# A helical minibinder on the surface of TusB

The starting design is an 81-residue minibinder that lays two helices against TusB, a sulfurtransferase complex subunit from Psychromonas. Every structure and every verdict on binding here is computed rather than measured.

Target sequence: MILHTVNRSPFSSYALSDCIKQLGDTDIVLLLSDAVIASAANSELHDKLLQLHENKRLFVLAADVDARAIEVKLGKVIDYSEFVALTVQCKSQLNWT

Starting design: SPAEIVAEVQRKLDFLVRFVTQEAGDRIALARRQARAAGSSGPVRRSFLRRARDVSEQAAGAIEIARRKLSELLERKLAQQ

Modelled complex:
Amino acid sequence: MILHTVNRSPFSSYALSDCIKQLGDTDIVLLLSDAVIASAANSELHDKLLQLHENKRLFVLAADVDARAIEVKLGKVIDYSEFVALTVQCKSQLNWT
Amino acid sequence: SPAEIVAEVQRKLDFLVRFVTQEAGDRIALARRQARAAGSSGPVRRSFLRRARDVSEQAAGAIEIARRKLSELLERKLAQQ
């Protein structure tokens, strides 16, 4: 199980789409910084993000959601403590920028 | 091996510290810009400066949590050797 973190908006970068193409079957995705907009906005990645959401494999950092006043529709909102816990649980981490 | 376990834990700590420091720095810089933009409005300016302090404290707390949890992980993994 690998933790994938994505920092860039899907509207300005291919980072999220590239991440989704490289996911292993048990890997999880954490949306950070500008990437959190993908949790609320319809994009061409919506169906893939919905599948991750339904399988409890999509997470969004609360601090970044709150800073951008986003209404999260996809993904579980987590705090810094939960972010730390995910990093501890996963074998490794990959950051997509 | 014990060396590989230490390296793994250090990589996780470095990753978390780098992210939290970057995130807090960006939010503090924004709050300070908003305080400057408030000009002579004392209460509004103080509110943004208070926000910058709160972000700094939240970041320090997150790093403290990360150090504690990763120290616990290190102990568990070494005990399994």

Helix 1 of the binder sets Phe15, Leu16, Phe19 and Val20 against a largely nonpolar patch that includes target Tyr80, Phe83, Val84 and Thr87. At one end of this row, binder Lys12 hydrogen-bonds to target Gln93 and the backbone of Thr87 and Cys90. At the other, binder Glu23 lies near target Asp64. Helix 2 runs alongside, with Ala62 on target Tyr80, Ala66 and Lys69 on Val84, and Leu70 and Leu73 on Val88.

Each mutant carries one swap and is compared with the parent sequence, meaning the best design so far.

## The edge of helix 1 and the length of helix 2

With glycine in place of binder Arg11, the bottom line is that predicted binding is about the same. The arginine only grazes target Gln93, and glycine does likewise. The long, charged side chain apparently adds little to the interface, and the parent sequence keeps Arg11.

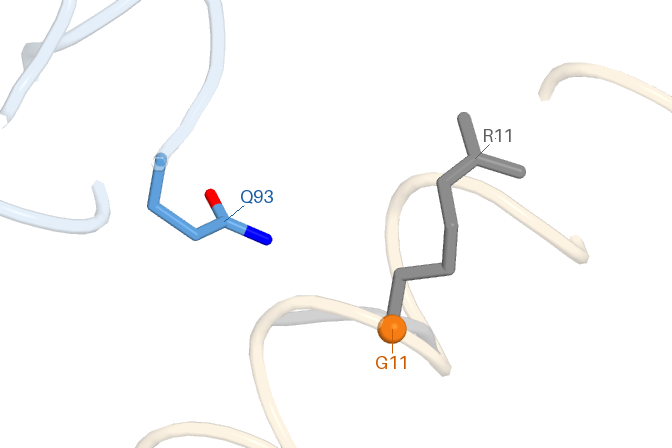
Glycine in place of binder Arg11 near target Gln93, with the old side chain in gray, the new one in orange and the target's residues in blue. These views use one predicted model apiece and draw its polar contacts as dashes; the text follows the consensus of the predictions, so the two can differ.

Predicted affinity with tyrosine in place of binder Lys69 turns out lower. Both residues rest against target Val84, but in the mutant the neighboring binder Leu70 loses contact with target Val88. A rigid ring may be harder to accommodate here than a flexible lysine chain, and the swap is dropped.

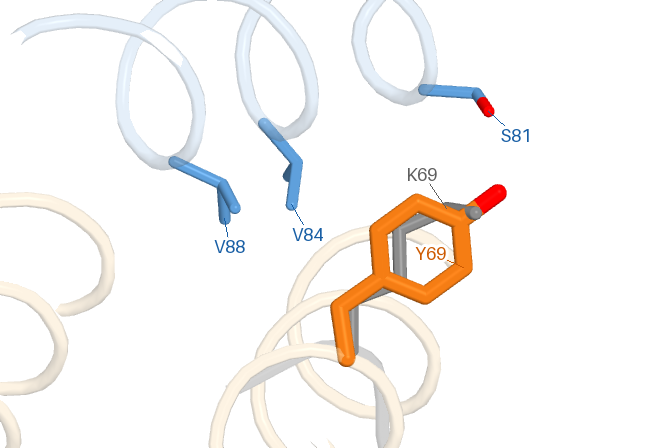
Tyrosine in place of binder Lys69, with target Ser81, Val84 and Val88.

The binder with methionine in place of Ala66 is predicted to underperform the parent sequence. Methionine touches target Val84 just as alanine does, while binder Leu70 again comes away from target Val88. The longer side chain plausibly props helix 2 off the surface, so alanine stays.

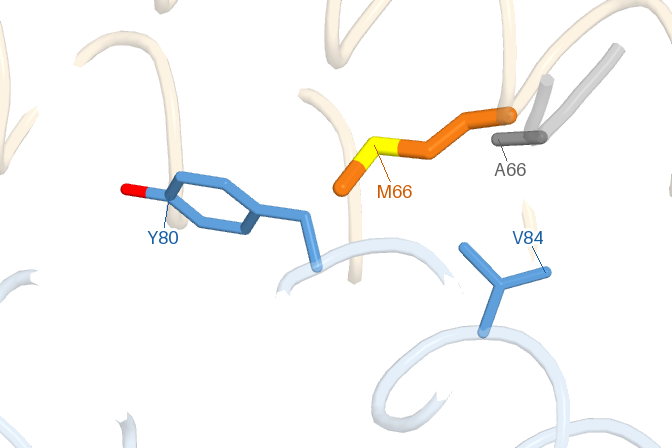
Methionine in place of binder Ala66, with target Tyr80 and Val84.

Arginine in place of binder Asp54 is computed to be roughly affinity-neutral. Neither residue makes lasting contact with the target from this part of helix 2, which probably explains why even a reversal of charge matters so little. The parent sequence is unchanged.

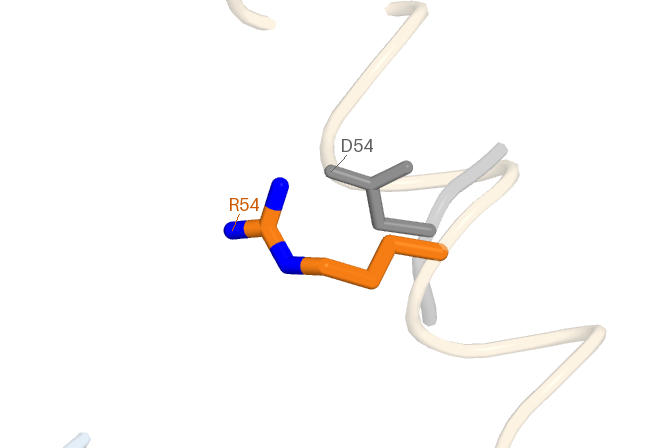
Arginine in place of binder Asp54, with no target residue close enough to be drawn.

## Along the target helix from Tyr80 to Val88

Modeling suggests that, with aspartate in place of Glu23, the binder gains a great deal of affinity. The negative charge still lies close to target Asp64, so that unfavorable pairing remains. What is new is a hydrogen bond to target Tyr80. Aspartate is one methylene shorter than glutamate and seems to hold its carboxylate where the tyrosine hydroxyl can reach it. This mutant becomes the parent sequence.

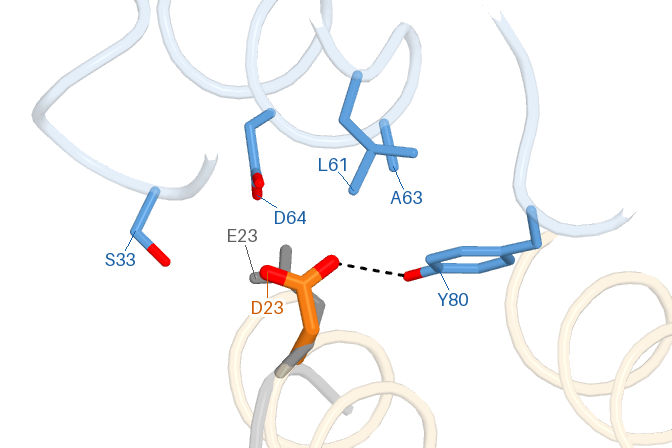
Aspartate in place of binder Glu23, with target Ser33, Leu61, Ala63, Asp64 and Tyr80.

For leucine in place of binder Ala66, the bottom line is much poorer predicted binding. Position 66 still meets target Val84, but binder Leu16 no longer does, as though the branched side chain disturbs how the two helices share that valine. Farther along, binder Arg27 gains a salt bridge to target Asp64 and binder Leu30 reaches target Ala67. These additions evidently do not compensate, and alanine is retained.

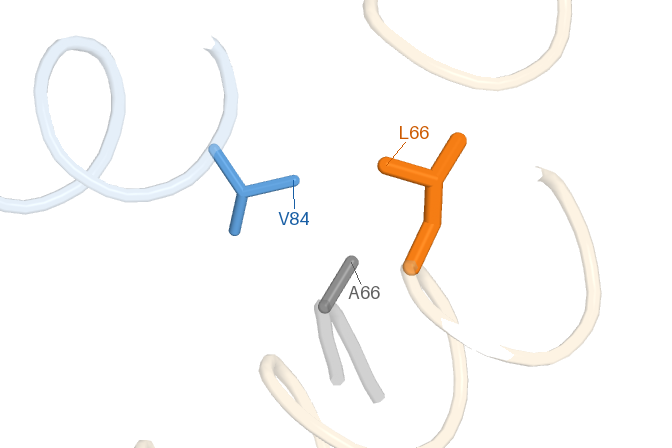
Leucine in place of binder Ala66, with target Val84.

Computed affinity with isoleucine in place of binder Ala62 turns out essentially unchanged. Either residue lies against target Tyr80. Elsewhere, binder Lys12 adds a hydrogen bond to the backbone of target Lys91, while binder Phe19 and Leu30 pick up target Tyr80 and Ala67, respectively. Position 62 seems to have more room than position 66, but the extra contacts bring no clear advantage and the swap is not kept.

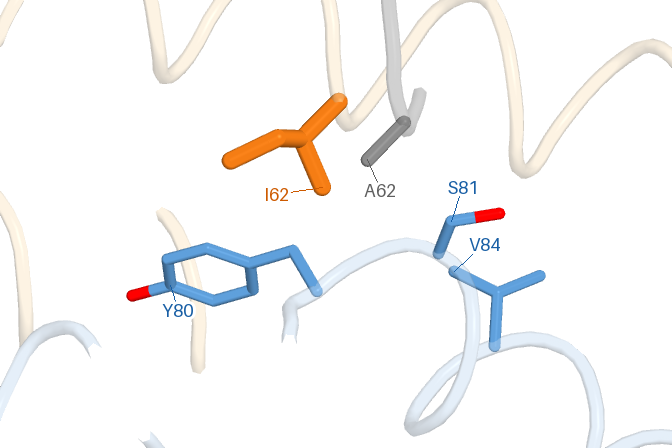
Isoleucine in place of binder Ala62, with target Tyr80, Ser81 and Val84.

The binder with tyrosine in place of Leu70 is expected to roughly match the parent sequence. Tyrosine preserves leucine's contact with target Val88, leans on Thr87, and hydrogen-bonds to both the side chain and backbone of that threonine. Meanwhile binder Phe15 loses touch with target Thr5 and Phe83. The gain on one helix may cancel the loss on the other, and Leu70 stays.

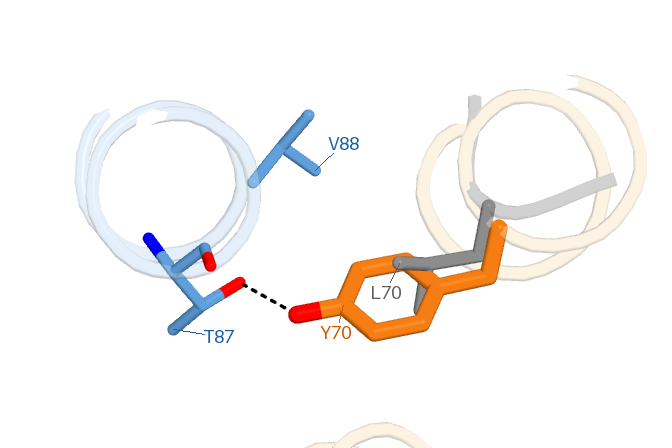
Tyrosine in place of binder Leu70, with target Thr87 and Val88.

## The outskirts of helix 1

Leucine in place of binder Ala31 is predicted to be affinity-enhancing. Neither residue has a steady target contact in this comparison, so direct packing does not explain the result. The contact gained lies two helical turns away, where binder Asp23 now nestles against target Tyr80. Leucine might subtly alter how helix 1 sits. It joins Asp23 in the new parent sequence.

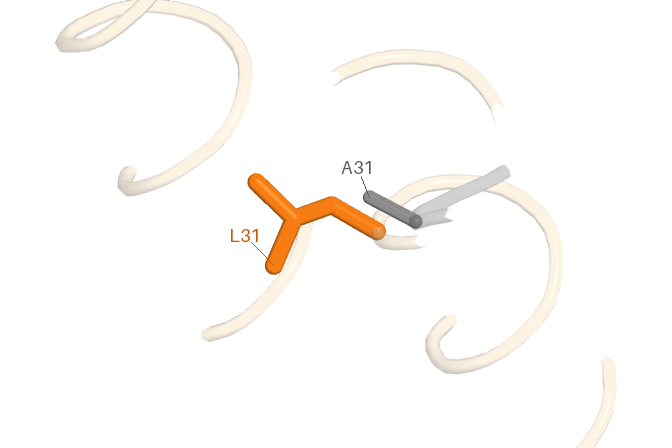
Leucine in place of binder Ala31, with no target residue near enough to be shown.

Modeling suggests that, with glycine in place of Ser1, the binder retains about the same affinity. The position lies in a loop at the start of the chain, where neither residue engages the target in any sustained way. Serine remains in the parent sequence.

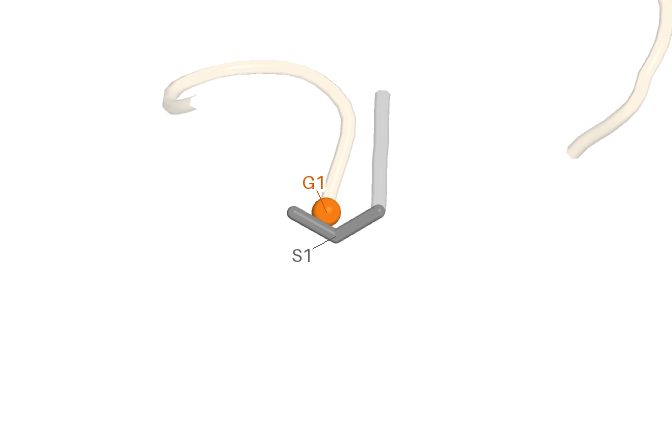
Glycine in place of binder Ser1, with no target residue within drawing range.

## The nonpolar patch around target Phe83 and Val84

With methionine in place of binder Leu16, the prediction comes down to much poorer binding. Leucine spans target Phe83, Val84 and Thr87, whereas methionine misses Thr87. Binder Lys12 also loses its hydrogen bond to target Gln93, and target Tyr80 loses both its packing with binder Asp23 and its hydrogen bond to the backbone of binder Ala24. Since both side chains are nonpolar and similar in size, leucine's branched shape is probably what seats the helix. Leu16 is kept.

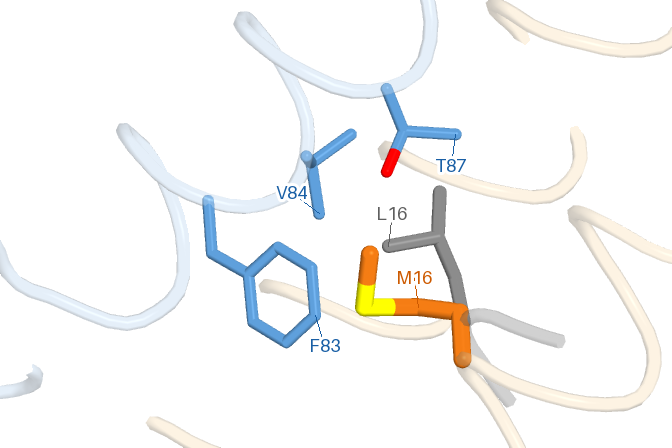
Methionine in place of binder Leu16, with target Phe83, Val84 and Thr87.

Modeled affinity with leucine in place of binder Phe15 turns out far lower. The phenyl ring reaches from target Phe83 in a helix to Gln93 and Asn95 in a strand, while leucine finds no steady partner. Binder Lys12 loses its hydrogen bond to Gln93 too, although binder Val20 and Arg27 gain contact with target Phe83 and Ala63, respectively. The site appears to need the reach and flat face of a ring, and Phe15 stays.

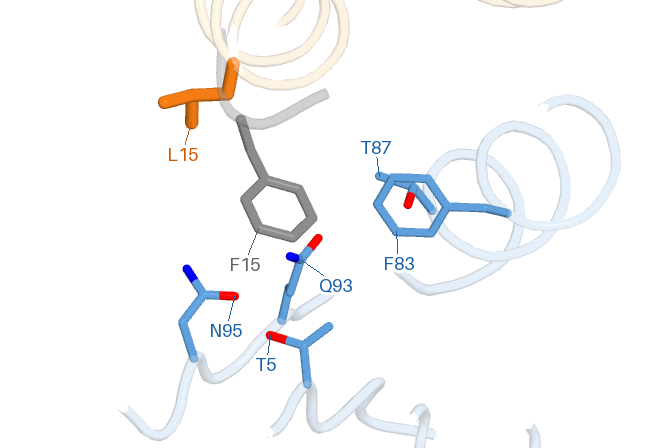
Leucine in place of binder Phe15, with target Thr5, Phe83, Thr87, Gln93 and Asn95.

The binder with glycine in place of Ala66 is predicted to fall far short of the parent sequence. Without alanine's methyl group, the position only brushes target Val84. Binder Val20 gains target Phe83, but binder Lys12, Phe15 and Leu16 lose their respective contacts with target Gln93, Asn95 and Phe83. Glycine likely leaves a gap and may also loosen helix 2 through its flexible backbone. The swap is discarded.

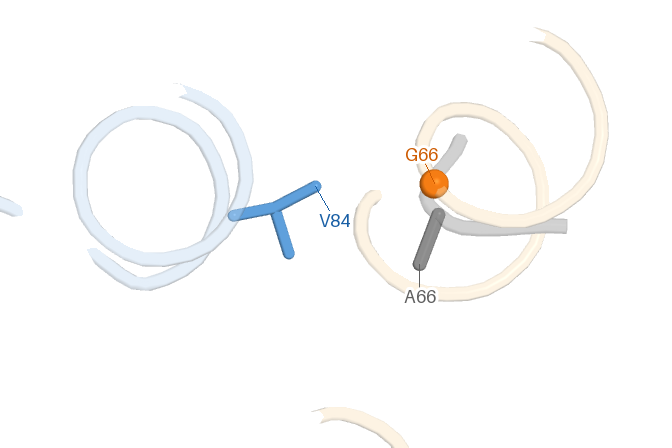
Glycine in place of binder Ala66, with target Val84.

## The target helices bearing Ala67 and Val84

Alanine in place of binder Arg27 is modeled as affinity-enhancing. Arginine lies against target Ala67, whereas alanine settles on Ala63. Binder Asp23 gains a hydrogen bond to the backbone of target Ser33, and binder Val20 meets target Phe83. Binder Phe19 leaves target Leu32 and Leu61 for Asn95, which binder Phe15 gives up. A small side chain may let helix 1 adopt a better fit overall, and this mutant becomes the parent sequence.

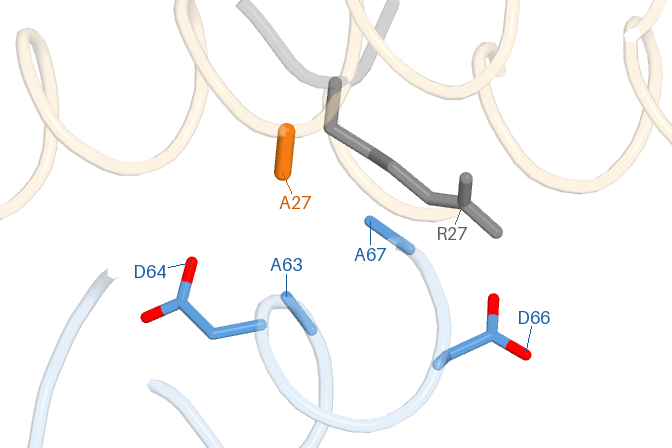
Alanine in place of binder Arg27, with target Ala63, Asp64, Asp66 and Ala67.

For methionine in place of binder Leu31, the bottom line is little change in predicted binding. In the current parent sequence, Leu31 does touch target Ala67. Methionine keeps that contact and extends to Asp66, whose backbone also gains a hydrogen bond from binder Arg51. This edge of the interface seems to accept either nonpolar side chain, and leucine is retained.

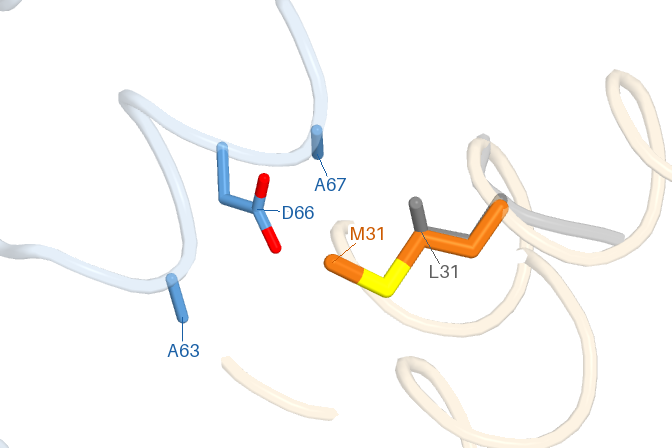
Methionine in place of binder Leu31, with target Ala63, Asp66 and Ala67.

Modeling suggests that, with leucine in place of Ala66 in a parent sequence now carrying Ala27 and Leu31, the binder again loses a great deal of affinity. Contact with target Val84 persists, and binder Phe19 regains target Leu32. However, binder Lys12 loses its packing against target Thr87 and its hydrogen bonds to the backbone of Cys90 and Lys91. Different contacts suffer this time, but both leucine mutants suggest that bulk here unsettles helix 1. Ala66 stays.

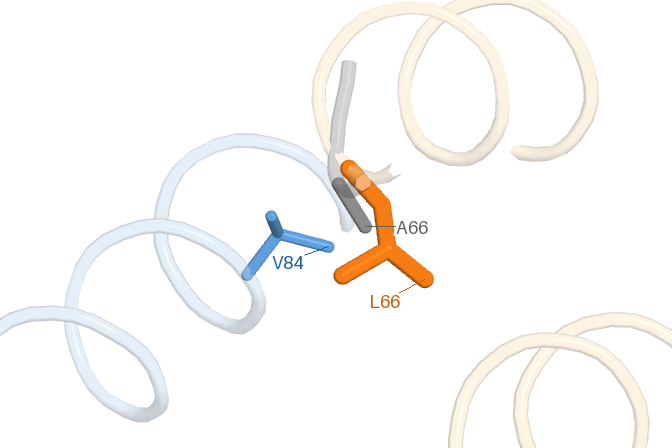
Leucine in place of binder Ala66, shown beside target Val84.

## The whole interface

The best design of the series has aspartate in place of Glu23, alanine in place of Arg27 and leucine in place of Ala31. Its predicted binding is far better than that of the starting design, and its interface is modeled with confidence.

Final design: SPAEIVAEVQRKLDFLVRFVTQDAGDAIALLRRQARAAGSSGPVRRSFLRRARDVSEQAAGAIEIARRKLSELLERKLAQQ

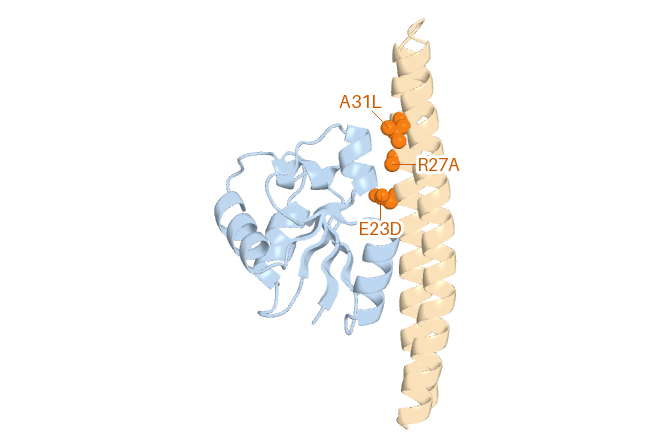
The whole final complex, with the target in pale blue, the binder in pale orange and the side chains that differ from the start as orange spheres.

The predictions favor a binder whose helix 1 closely fits the patch around target Phe83, Val84 and Thr87, with an aromatic ring at position 15 and a branched leucine at 16. Binder Phe19 and Val20 extend this packing, and Lys12 ties into the target backbone and Gln93, although no swap tests those positions. Farther along, the predictions prefer a short aspartate at 23 that can hydrogen-bond to target Tyr80, a small alanine at 27 facing target Ala63, and a larger nonpolar residue, leucine or methionine, at 31.

On helix 2, they favor alanine at 66 against target Val84, where both more bulk and less are predicted to weaken binding. Isoleucine at 62 and tyrosine at 70 are tolerated, as are the swaps at binder positions 1, 11 and 54. The changes to avoid are leucine at 15, methionine at 16, tyrosine at 69, and glycine, leucine or methionine at 66. Each costs contacts beyond the swapped residue, so the side chains favored here appear to be those that fit their own site while leaving the rest of the binder seated.